Interviewer: What is the target, and where does the design work begin? The sequences are these.
Target: MWKRGSRSTEGQIVKLGQVRTAKLAKAGDFSENTNFTIQLNDCDSKVASTAKVAFTGVSAAGQDDVLAVSSSSAGGAKNVGIQILDSKSAPMSFDGAGFGNATKLHDGKNIIPFQARYYALGATEPGIANANATFAVQYE
Starting VH and VL: VH: DVQLQESGPSLVKPSQTLSLTCSVTGDSISNGELSWIRKFPGNRLEYMGFVNARGETGYNPSLKSRISITRDTSKNQYYLDLNSVTTEDTATYYCANLIYGYWGQGTLVTVSA VL: DIVLTQSPATLSVTPGNSVSLSCRASQSVDIFLHWYQQKSHESPRLLIKYADERVSGIPSRFSGSGSGTDFTLSINSVETEDFGMYFCQQSKKYPYTFGGGTKLEIK

Predicted structure:
């Protein structure tokens, strides 16, 4: 039984891999975290000293911090979504206005780390668990 | 600045529980994931597990149900319990925030009769 | 588990010369490979994160490169304070793993 999730941020694909439904047996269960990053290129710390990130996507009903998986594909997984965690392990909201922790910027390339995981909304059913979100960066 | 400091017994007898405390100063315990790592004689490092800011844990399967990692946010402390120790658990134990590269000084724990 | 293989196990160098330390992963860790220095009786010190990003306060003679499975730590013009152990560590998947280390010693 296979579940495969991914998140793209303007052409980035985050592969979460496969997880057995037994690990996601009830609401609130979660898979192991997968690390990913958002890379900011050509930063100038004299122009902006910090950056924050917010994500936008379709959230699961009643769960602002759970990204809904696509329901349009044949064989789509049920009762599962995707969480994105910031560097302090806090779930990100998907309303486009929940900016996470500020990251101090240095000149050139800056890397902002995140984690993604499957998150159970109930007893999960097997299938494909792909989702999409976009992100916005606020500089200060 | 953030400082981490391990504390606990330096000697534990086989079959007992090894219990260590990690105290954090200069920052809040809610500032992220805290991991426990041990270094065996011979310089082999083993990741033991973590507890994050939400209180969620993950443990190395090699330690199975012997390990428990907990925290007390009011004391800015993290705890490691390792049950049923043997001499093979003799190691220097570290607490660390691996995202930022903060490590405690380490504490040597010897398991011996 | 993702196995990290470091080579060589020991590297003898005259101060002023440059060296490269290798870390090879058993499967791709993308850029989630980090380098530590550990001197006798000290805690590990993070040098390079995400394959090539030098940590603030680390001398510019240290640099990292690679992605996927093959990674290199380079030290240009080794100084006497650089001798000690060097470990790579992956953070792509739990459990995180460490390489066996490279000992950098005076020739």
């Amino acid at each position: 039984m296979w579940k495969r999730g991914s998140r793209s941020t303007e052409g980035q694909i985050v592969k979460l891999g496969q997880v057995r439904t037994a690990k996601l047996a009830k609401a609130g269960d979660f898979s192991e975290n997968t690390n990913f990053t958002i890379q900011l290129n050509d930063c100038d710390s004299k122009v902006a000293s910090t950056a924050k990130v917010a994500f936008t996507g379709v959230s699961a009903a009643g769960q602002d911090d759970v990204l809904a998986v696509s329901s349009s594909s044949a064989g789509g997984a049920k009762n599962v979504g995707i969480q994105i965690l910031d560097s302090k392990s806090a779930p990100m909201s998907f309303d486009g206005a929940g900016f996470g922790n500020a990251t101090k910027l240095h000149d050139g390339k800056n890397i902002i780390p995140f984690q993604a995981r499957y998150y159970a909304l109930g007893a999960t059913e097997p299938g494909i668990a792909n989702a999409n979100a976009t992100f916005a960066v606020q500089y200060e | 600045d953030v400082q981490l400091q391990e504390s606990g017994p330096s000697l534990v007898k086989p079959s007992q529980t090894l219990s260590l405390t990690c105290s954090v100063t200069g920052d809040s315990i809610s500032n992220g994931e805290l991991s426990w790592i041990r270094k065996f004689p011979g310089n082999r490092l083993e990741y033991m597990g973590f507890v994050n800011a939400r209180g969620e844990t993950g443990y190395n399967p090699s330690l199975k149900s012997r390990i428990s990692i907990t925290r007390d946010t009011s004391k800015n402390q993290y705890y490691l319990d390792l049950n049923s120790v043997t001499t093979e658990d003799t190691a220097t134990y570290y607490c660390a925030n691996l995202i930022y590269g903060y490590w405690g000084q380490g504490t040597l724990v010897t398991v011996s009769a | 588990d993702i196995v990290l293989t470091q080579s060589p196990a020991t590297l003898s160098v005259t101060p002023g010369n440059s060296v490269s330390l290798s870390c090879r992963a058993s499967q791709s860790v993308d850029i989630f490979l980090h380098w530590y220095q550990q001197k006798s009786h000290e805690s590990p010190r993070l040098l390079i994160k995400y394959a090539d990003e030098r940590v603030s306060g680390i001398p510019s003679r240290f640099s990292g490169s690679g992605s996927g499975t093959d990674f290199t730590l380079s030290i240009n013009s080794v100084e006497t304070e650089d001798f000690g152990m060097y470990f790579c560590q992956q953070s792509k998947k739990y459990p995180y793993t460490f390489g066996g280390g490279t000992k950098l010693e005076i020739k």

Designer: The target is a fimbrial protein from Enterobacterales, perhaps one domain of it. Fimbriae are hair-like fibers on bacterial surfaces. The binder is an antibody Fv, numbered sequentially along each chain. Every structure here is a model, and whether a change helps, hurts or does nothing for binding is likewise a computed judgment, not a measurement.

In the starting model, VH covers one side of the site. N31 rests on target K88, N52 on S89, and R54 on P91, though R54 also sits near the like-charged R117. E56 lies against F30 and forms a salt bridge with R117. On VL, F32 covers target N35, F36 and T37, Y50 sits on I111, D52 pairs with K109, and E53 hydrogen-bonds to H106. In CDR-L3, the S91 backbone and Y96 hydrogen-bond to target N35, and Y94 to Q115.

Interviewer: Characterise the effect of VH Y100H with VL F32W/S91T on binding to the target.

Designer: Y100, in CDR-H3, only grazes target S87. F32, in CDR-L1, covers N35, F36 and T37, while S91 uses its backbone to reach N35. Predicted binding suffers. W32 keeps its neighbors and adds P113, and T91 keeps the backbone bond, but H100 has no steady contact, and Y94 and Y96 lose their hydrogen bonds to Q115 and N35. The bulkier VL side chains may disturb those tyrosines, though the three changes can't be separated here.

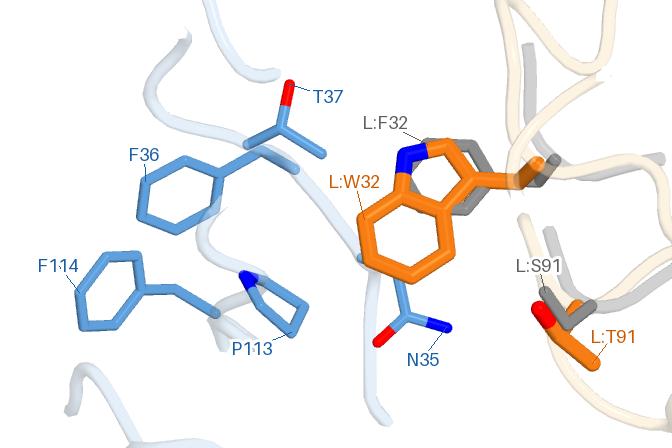
VL F32W and S91T in close-up, with old side chains gray, new ones orange, and target residues N35, F36, T37, P113 and F114 blue. Here and below, any dashes link polar atoms that lie close in one sampled model; only those that persist from model to model count as bonds in the text.

Interviewer: I'd like to know whether VH Y100H alone loses or gains affinity relative to the parent sequence.

Designer: The old tyrosine has only that faint contact with target S87. The prediction is neither gain nor loss, so the parent sequence stays. H100 touches nothing steadily, and there was probably little contact to lose. That makes Y100H an unlikely sole cause of the previous design's decline.

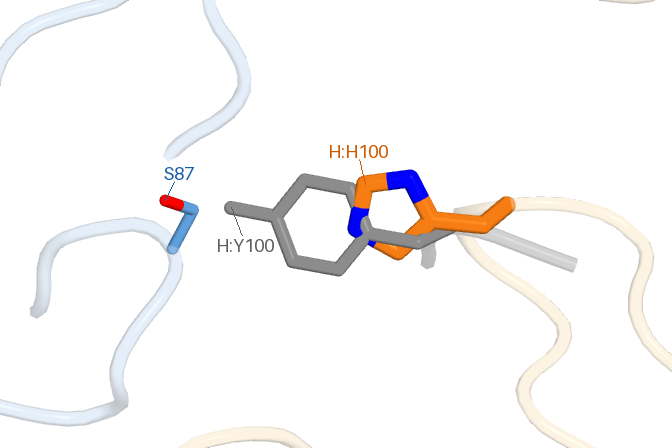
VH Y100H in close-up, with target S87.

Interviewer: If VH N31E/I99N were adopted, would it be worth keeping for binding purposes?

Designer: N31, in CDR-H1, rests on target K88. I99, in CDR-H3, just reaches S87. Yes, predicted binding improves, and this pair becomes the parent sequence. E31 stays on K88 and adds a salt bridge, while N99 has no steady contact. VL K92 also gains a backbone-to-backbone hydrogen bond with target N35, and R54 is no longer close to R117. Opposite charges at K88 plausibly help, but the pair was judged together.

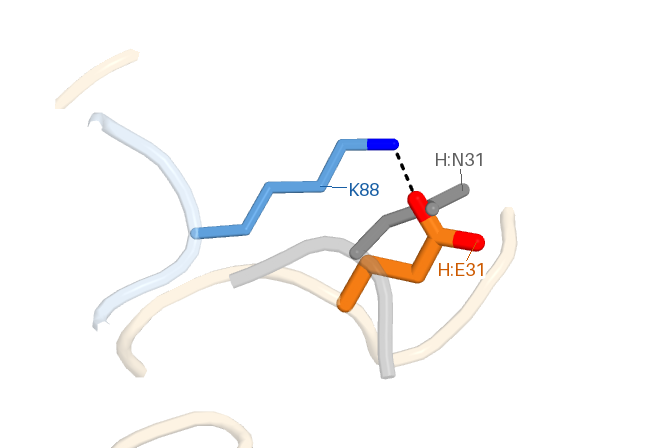
VH N31E in close-up, with target K88.

Interviewer: So if I introduce VH E31S/E56K, does binding go down?

Designer: E31 holds its salt bridge with target K88. E56, in CDR-H2, lies against F30 and pairs with R117. Yes, it is predicted to drop, and by a lot. The model gives no trustworthy placement, so there are no new contacts to read. The likeliest problem is K56, which sets a positive charge where the target already offers R117, though losing E31 could contribute.

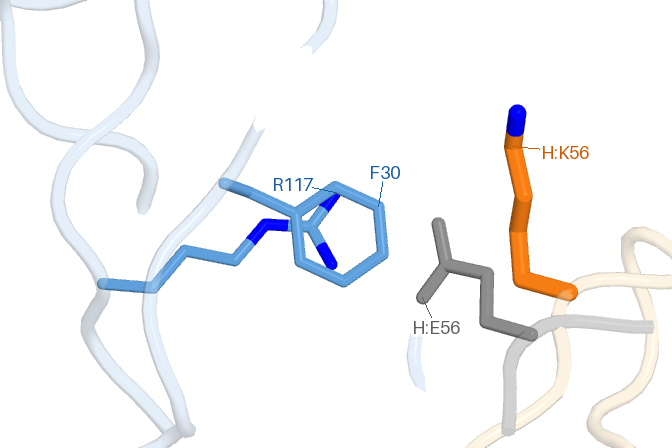
VH E56K in close-up, with target F30 and R117.

Interviewer: Characterise the binding outcome of VL E53D/Y96P.

Designer: In the parent sequence, E53, in CDR-L2, lightly meets target K109 and I111, and Y96, in CDR-L3, hydrogen-bonds to N35. Binding is predicted to be severely impaired. D53 shifts to a faint contact with H106, and P96 has no steady contact. Y94 also loses its hold on N33 and Q115, which new hydrogen bonds from VH E33 to S89 and VL K93 to T34 don't appear to offset. Proline can't replace tyrosine's side-chain hydrogen bond, a probable part of the loss.

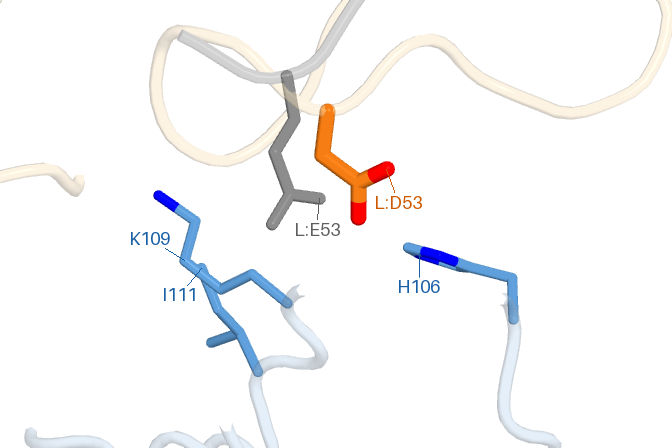
VL E53D in close-up, with target H106, K109 and I111.

Interviewer: Characterise the effect of VL E53W/K93L/Y94H on binding to the target.

Designer: E53 makes those same light contacts. K93 skims target L16, G17, N33 and T34, and Y94 rests on N33 while hydrogen-bonding to Q115. Predicted binding suffers. W53 reaches H106, K109, N110 and I111, but only lightly. L93 keeps just T34, and H94 merely grazes E32. The missing Y94 contacts may outweigh the tryptophan's wider reach, but the changes aren't isolated.

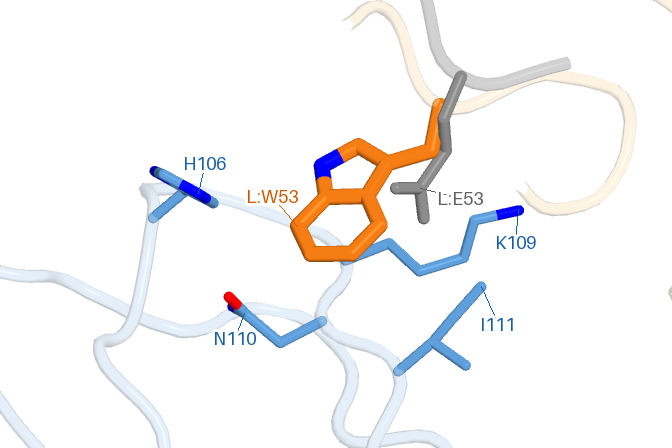
VL E53W in close-up, with target H106, K109, N110 and I111.

Interviewer: Does VH L98F lose or gain affinity relative to the parent sequence?

Designer: L98, in CDR-H3, has no steady target contact. The design is predicted to lose affinity. F98 doesn't reach the target either, but across the interface VL Y94 trades N33 for E32 and loses its hydrogen bond to Q115. The larger ring may disturb the binder indirectly; the contacts alone don't settle it.

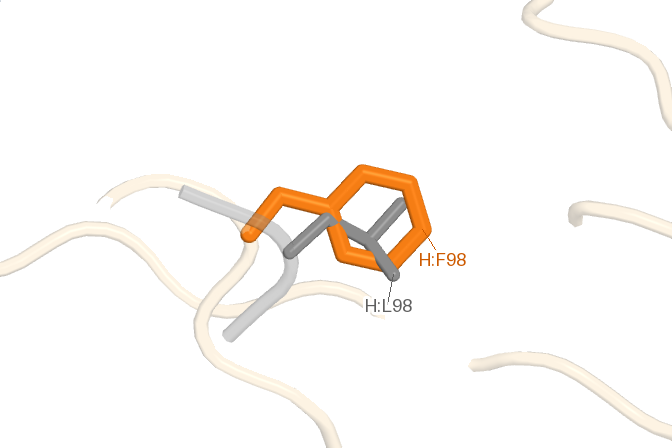
VH L98F in close-up, where no target residue is close enough to be drawn.

Interviewer: If VH R54T with VL Y50M/K93D were adopted, would it be worth keeping for binding purposes?

Designer: R54 lies along target S89 and P91, Y50 sits on I111, and K93 has its scattered light contacts. No, binding is predicted to decline sharply. T54 only grazes S89, M50 only lightly meets T37 and I111, and D93 is left with T34. The likely cause is contact area lost at several places at once, with no way to rank the three.

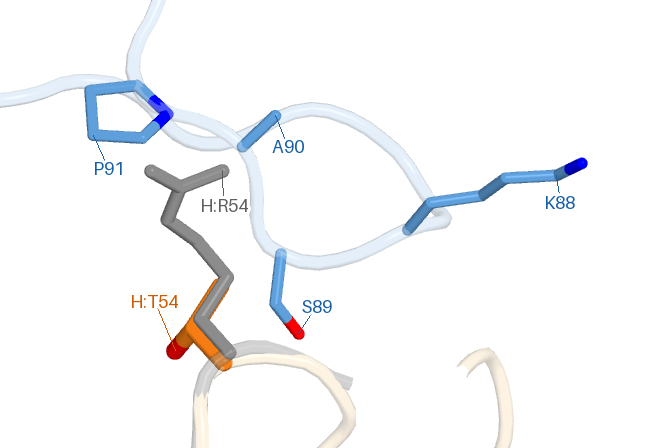
VH R54T in close-up, with target K88, S89, A90 and P91.

Interviewer: So if I introduce VL S91L, does binding go down?

Designer: S91 contacts target N35 through its backbone, not its side chain. Yes, binding is predicted to drop. L91 keeps that backbone hydrogen bond, but Y94 moves to E32 and loses its bond to Q115, while Y96 picks one up to Q115. Leucine's extra bulk probably unsettles the surrounding loop, and here the change stands alone.

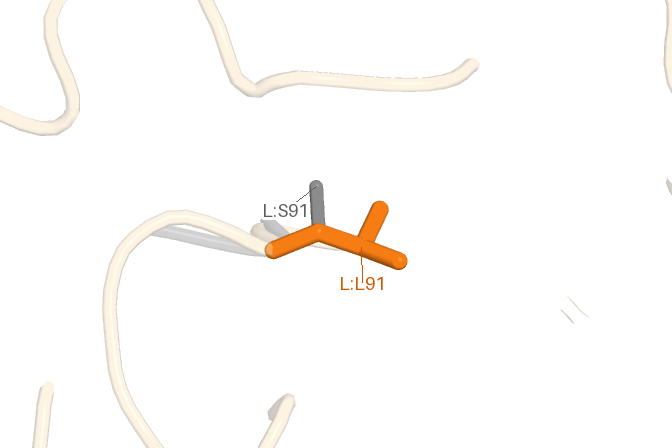
VL S91L in close-up, where no target residue is close enough to be drawn.

Interviewer: Characterise the binding outcome of VH E31K with VL K92L/K93D.

Designer: E31 pairs with target K88. K92 hydrogen-bonds to N35 twice, backbone to backbone and from its side chain to N35's backbone, and K93 makes light contacts. Binding is predicted to be badly impaired, with no reliable placement to examine. K31 would face the like-charged K88, and L92 has no polar group to keep the side-chain bond. Either could matter.

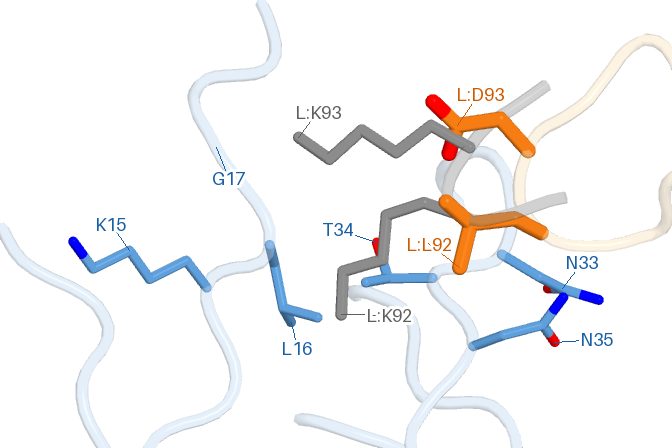
VL K92L and K93D in close-up, with target K15, L16, G17, N33, T34 and N35.

Interviewer: Characterise the effect of VL I31L/D52A on binding to the target.

Designer: I31, in CDR-L1, lightly meets target T37 and I111, and D52, in CDR-L2, forms the salt bridge with K109. Predicted binding suffers. L31 now skims Q39 and I111, and A52 has no steady contact. Losing the charge pair with K109 is the plainest explanation, though I31L came with it.

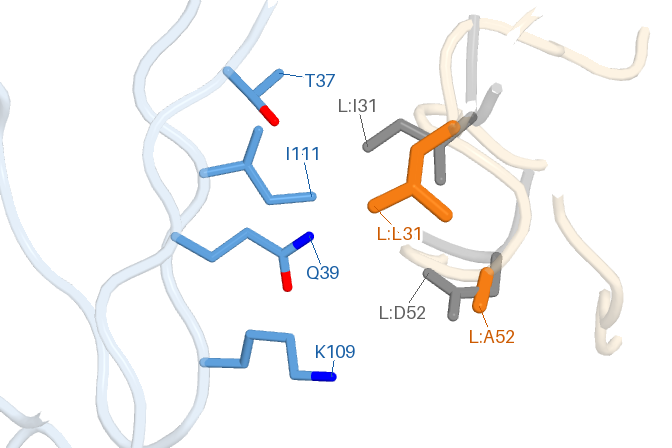
VL I31L and D52A in close-up, with target T37, Q39, K109 and I111.

Interviewer: Does VH R54N with VL K93R lose or gain affinity relative to the parent sequence?

Designer: R54 rests on target S89 and P91, and K93 has only light contacts. The prediction is neither gain nor loss, so the parent sequence stays. N54 sits on S89 and hydrogen-bonds to its backbone, R93 hydrogen-bonds to T34, and Y94 gives up N33. The new polar contacts may roughly balance what is lost.

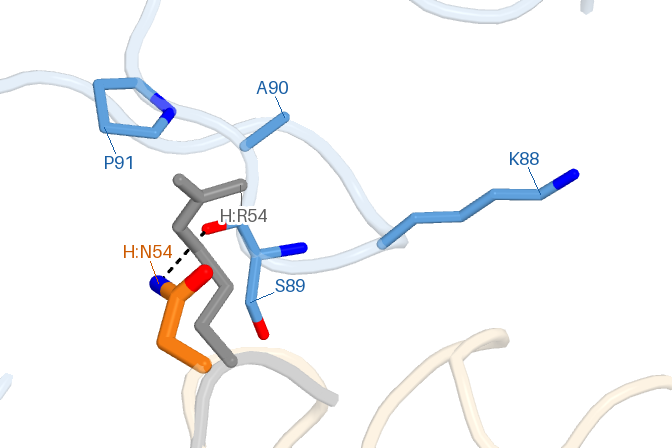
VH R54N in close-up, with target K88, S89, A90 and P91.

Interviewer: If VL Y50F/D52L/Y94A were adopted, would it be worth keeping for binding purposes?

Designer: Y50 sits on target I111, D52 pairs with K109, and Y94 holds N33 and Q115. No, binding is predicted to decline. F50 touches I111 only lightly, L52 has no steady contact, and A94 just grazes E32 and N33. The missing salt bridge and the missing Q115 bond are both plausible causes.

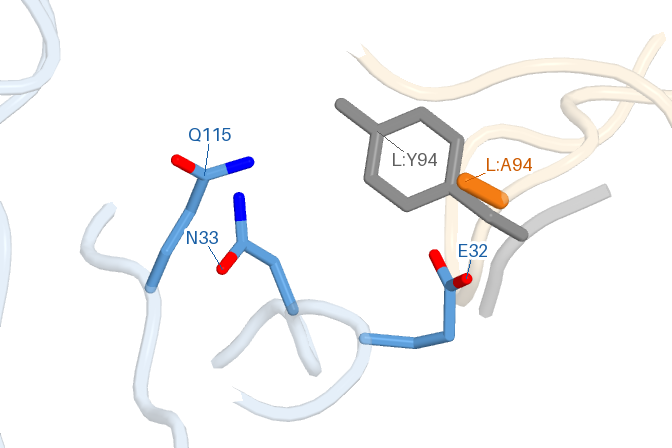
VL Y94A in close-up, with target E32, N33 and Q115.

Interviewer: So if I introduce VH E31S/N99L with VL E53M, does binding go down?

Designer: E31 has its salt bridge with target K88, N99 has no steady contact, and E53 only lightly meets K109 and I111. No, it is predicted to go up, and this becomes the parent sequence. S31 barely reaches K88, and K92 loses both hydrogen bonds to N35. In return, L99 settles on P113 and M53 on K109 and I111. New nonpolar contact probably outweighs the lost polar ones, but the credit belongs to the set.

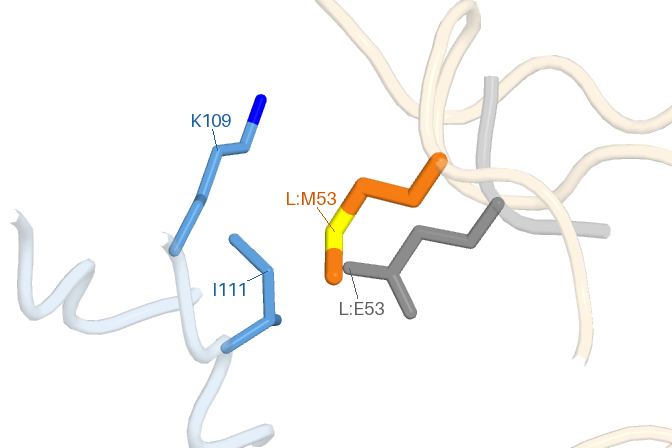
VL E53M in close-up, with target K109 and I111.

Interviewer: Characterise the binding outcome of VL I31V/F32K.

Designer: I31 skims target T37 and I111, and F32 covers N35, F36 and T37. Binding is predicted to be badly impaired, and the model offers no dependable placement. The likelier culprit is K32, which puts a charge where a nonpolar ring had been buried against the target. I31V is the milder swap, though it wasn't judged separately.

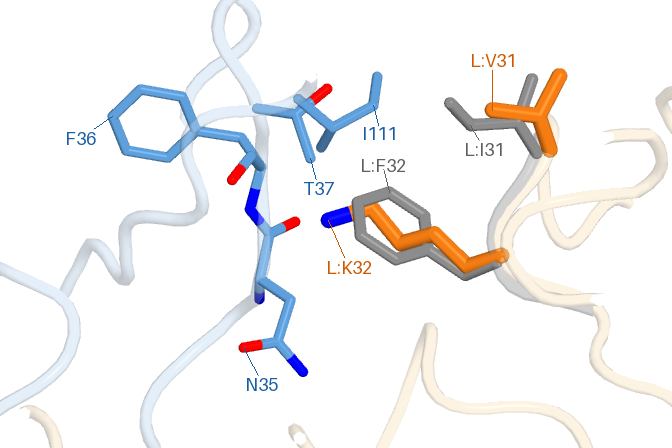
VL F32K and I31V in close-up, laid onto the earlier design's pose, with target N35, F36, T37 and I111.

Interviewer: Characterise the effect of VL F32L on binding to the target.

Designer: This is the same F32, over target N35, F36 and T37. Predicted binding improves, and F32L joins the parent sequence. L32 covers only N35, yet K92 regains both hydrogen bonds to N35, while Y94 leaves E32. A smaller side chain that is still nonpolar may make room for K92. As the only change, F32L earns the predicted gain.

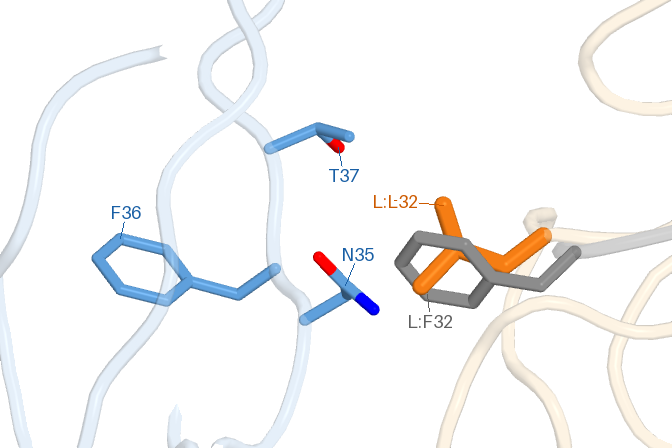
VL F32L in close-up, with target N35, F36 and T37.

Interviewer: Does VH R54Y with VL K92R lose or gain affinity relative to the parent sequence?

Designer: R54 rests on target S89 and P91. K92 lies on T34 and makes both hydrogen bonds to N35. The prediction is neither, so the parent sequence stands. Y54 covers S89 and A90, and R92 keeps every K92 contact, as a similar positive side chain might.

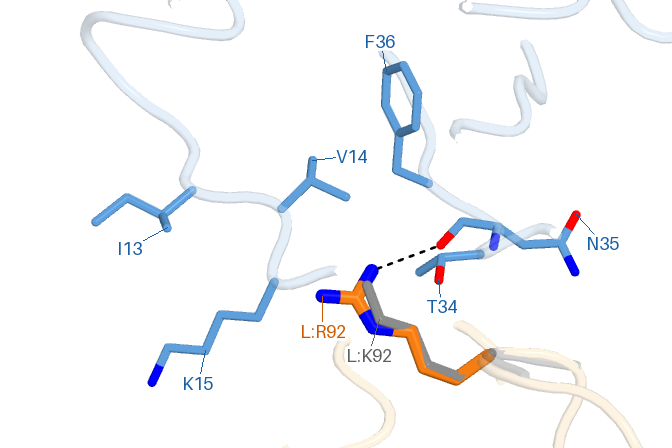
VL K92R in close-up, with target I13, V14, K15, T34, N35 and F36.

Interviewer: Which design ends up best?

Designer: The one carrying VH N31S/I99L and VL F32L/E53M relative to the start. It is predicted to bind far better than the starting design, and its modelled interface is confident.
Final VH and VL: VH: DVQLQESGPSLVKPSQTLSLTCSVTGDSISSGELSWIRKFPGNRLEYMGFVNARGETGYNPSLKSRISITRDTSKNQYYLDLNSVTTEDTATYYCANLLYGYWGQGTLVTVSA VL: DIVLTQSPATLSVTPGNSVSLSCRASQSVDILLHWYQQKSHESPRLLIKYADMRVSGIPSRFSGSGSGTDFTLSINSVETEDFGMYFCQQSKKYPYTFGGGTKLEIK

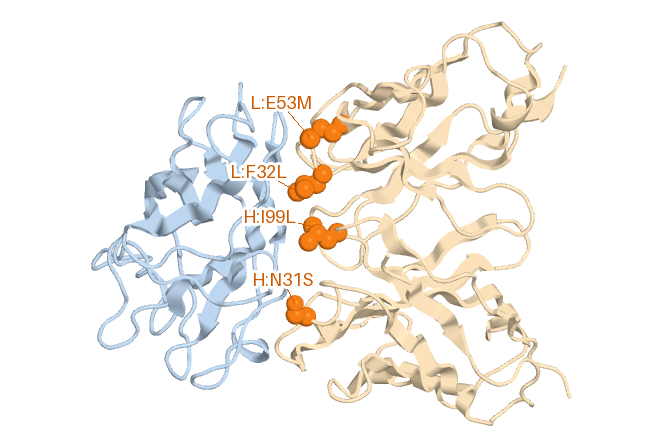
The whole final complex, with the target pale blue, the binder pale orange, and the side chains that differ from the start shown as orange spheres.

Interviewer: So what does this target want from a binder?

Designer: The predictions favor nonpolar side chains at the center and matched charges around them. At VL 32, a leucine suits the surface by N35 better than phenylalanine; designs with tryptophan or lysine there fare worse, though always alongside other changes. Leucine at VH 99, against P113, and methionine at VL 53, against K109 and I111, arrive together in an improved design, so their shares are unknown.

Keep acids facing the target's basic residues: VH E56 for R117 and VL D52 for K109. Every design that replaces either is predicted to be worse, always in combination. At VH 31, glutamate and serine both appear in improved designs, but lysine, facing K88, appears in one that fares far worse.

In CDR-L3, keep Y94 and Y96 for their hydrogen bonds, and a small residue at 91, since leucine alone lowers predicted binding. Lysine or arginine seems acceptable at 92 and 93, whereas aspartate at 93 turns up only in designs that fare far worse. Y50 also looks worth keeping.

VH 54 is more forgiving: arginine, asparagine and tyrosine come out level, while threonine appears only in a poor combination. VH 100 tolerates histidine. VH L98 should stay, even without touching the target. Above all, avoid adding positive charge near K88 or R117, and avoid bulk that disturbs CDR-L3.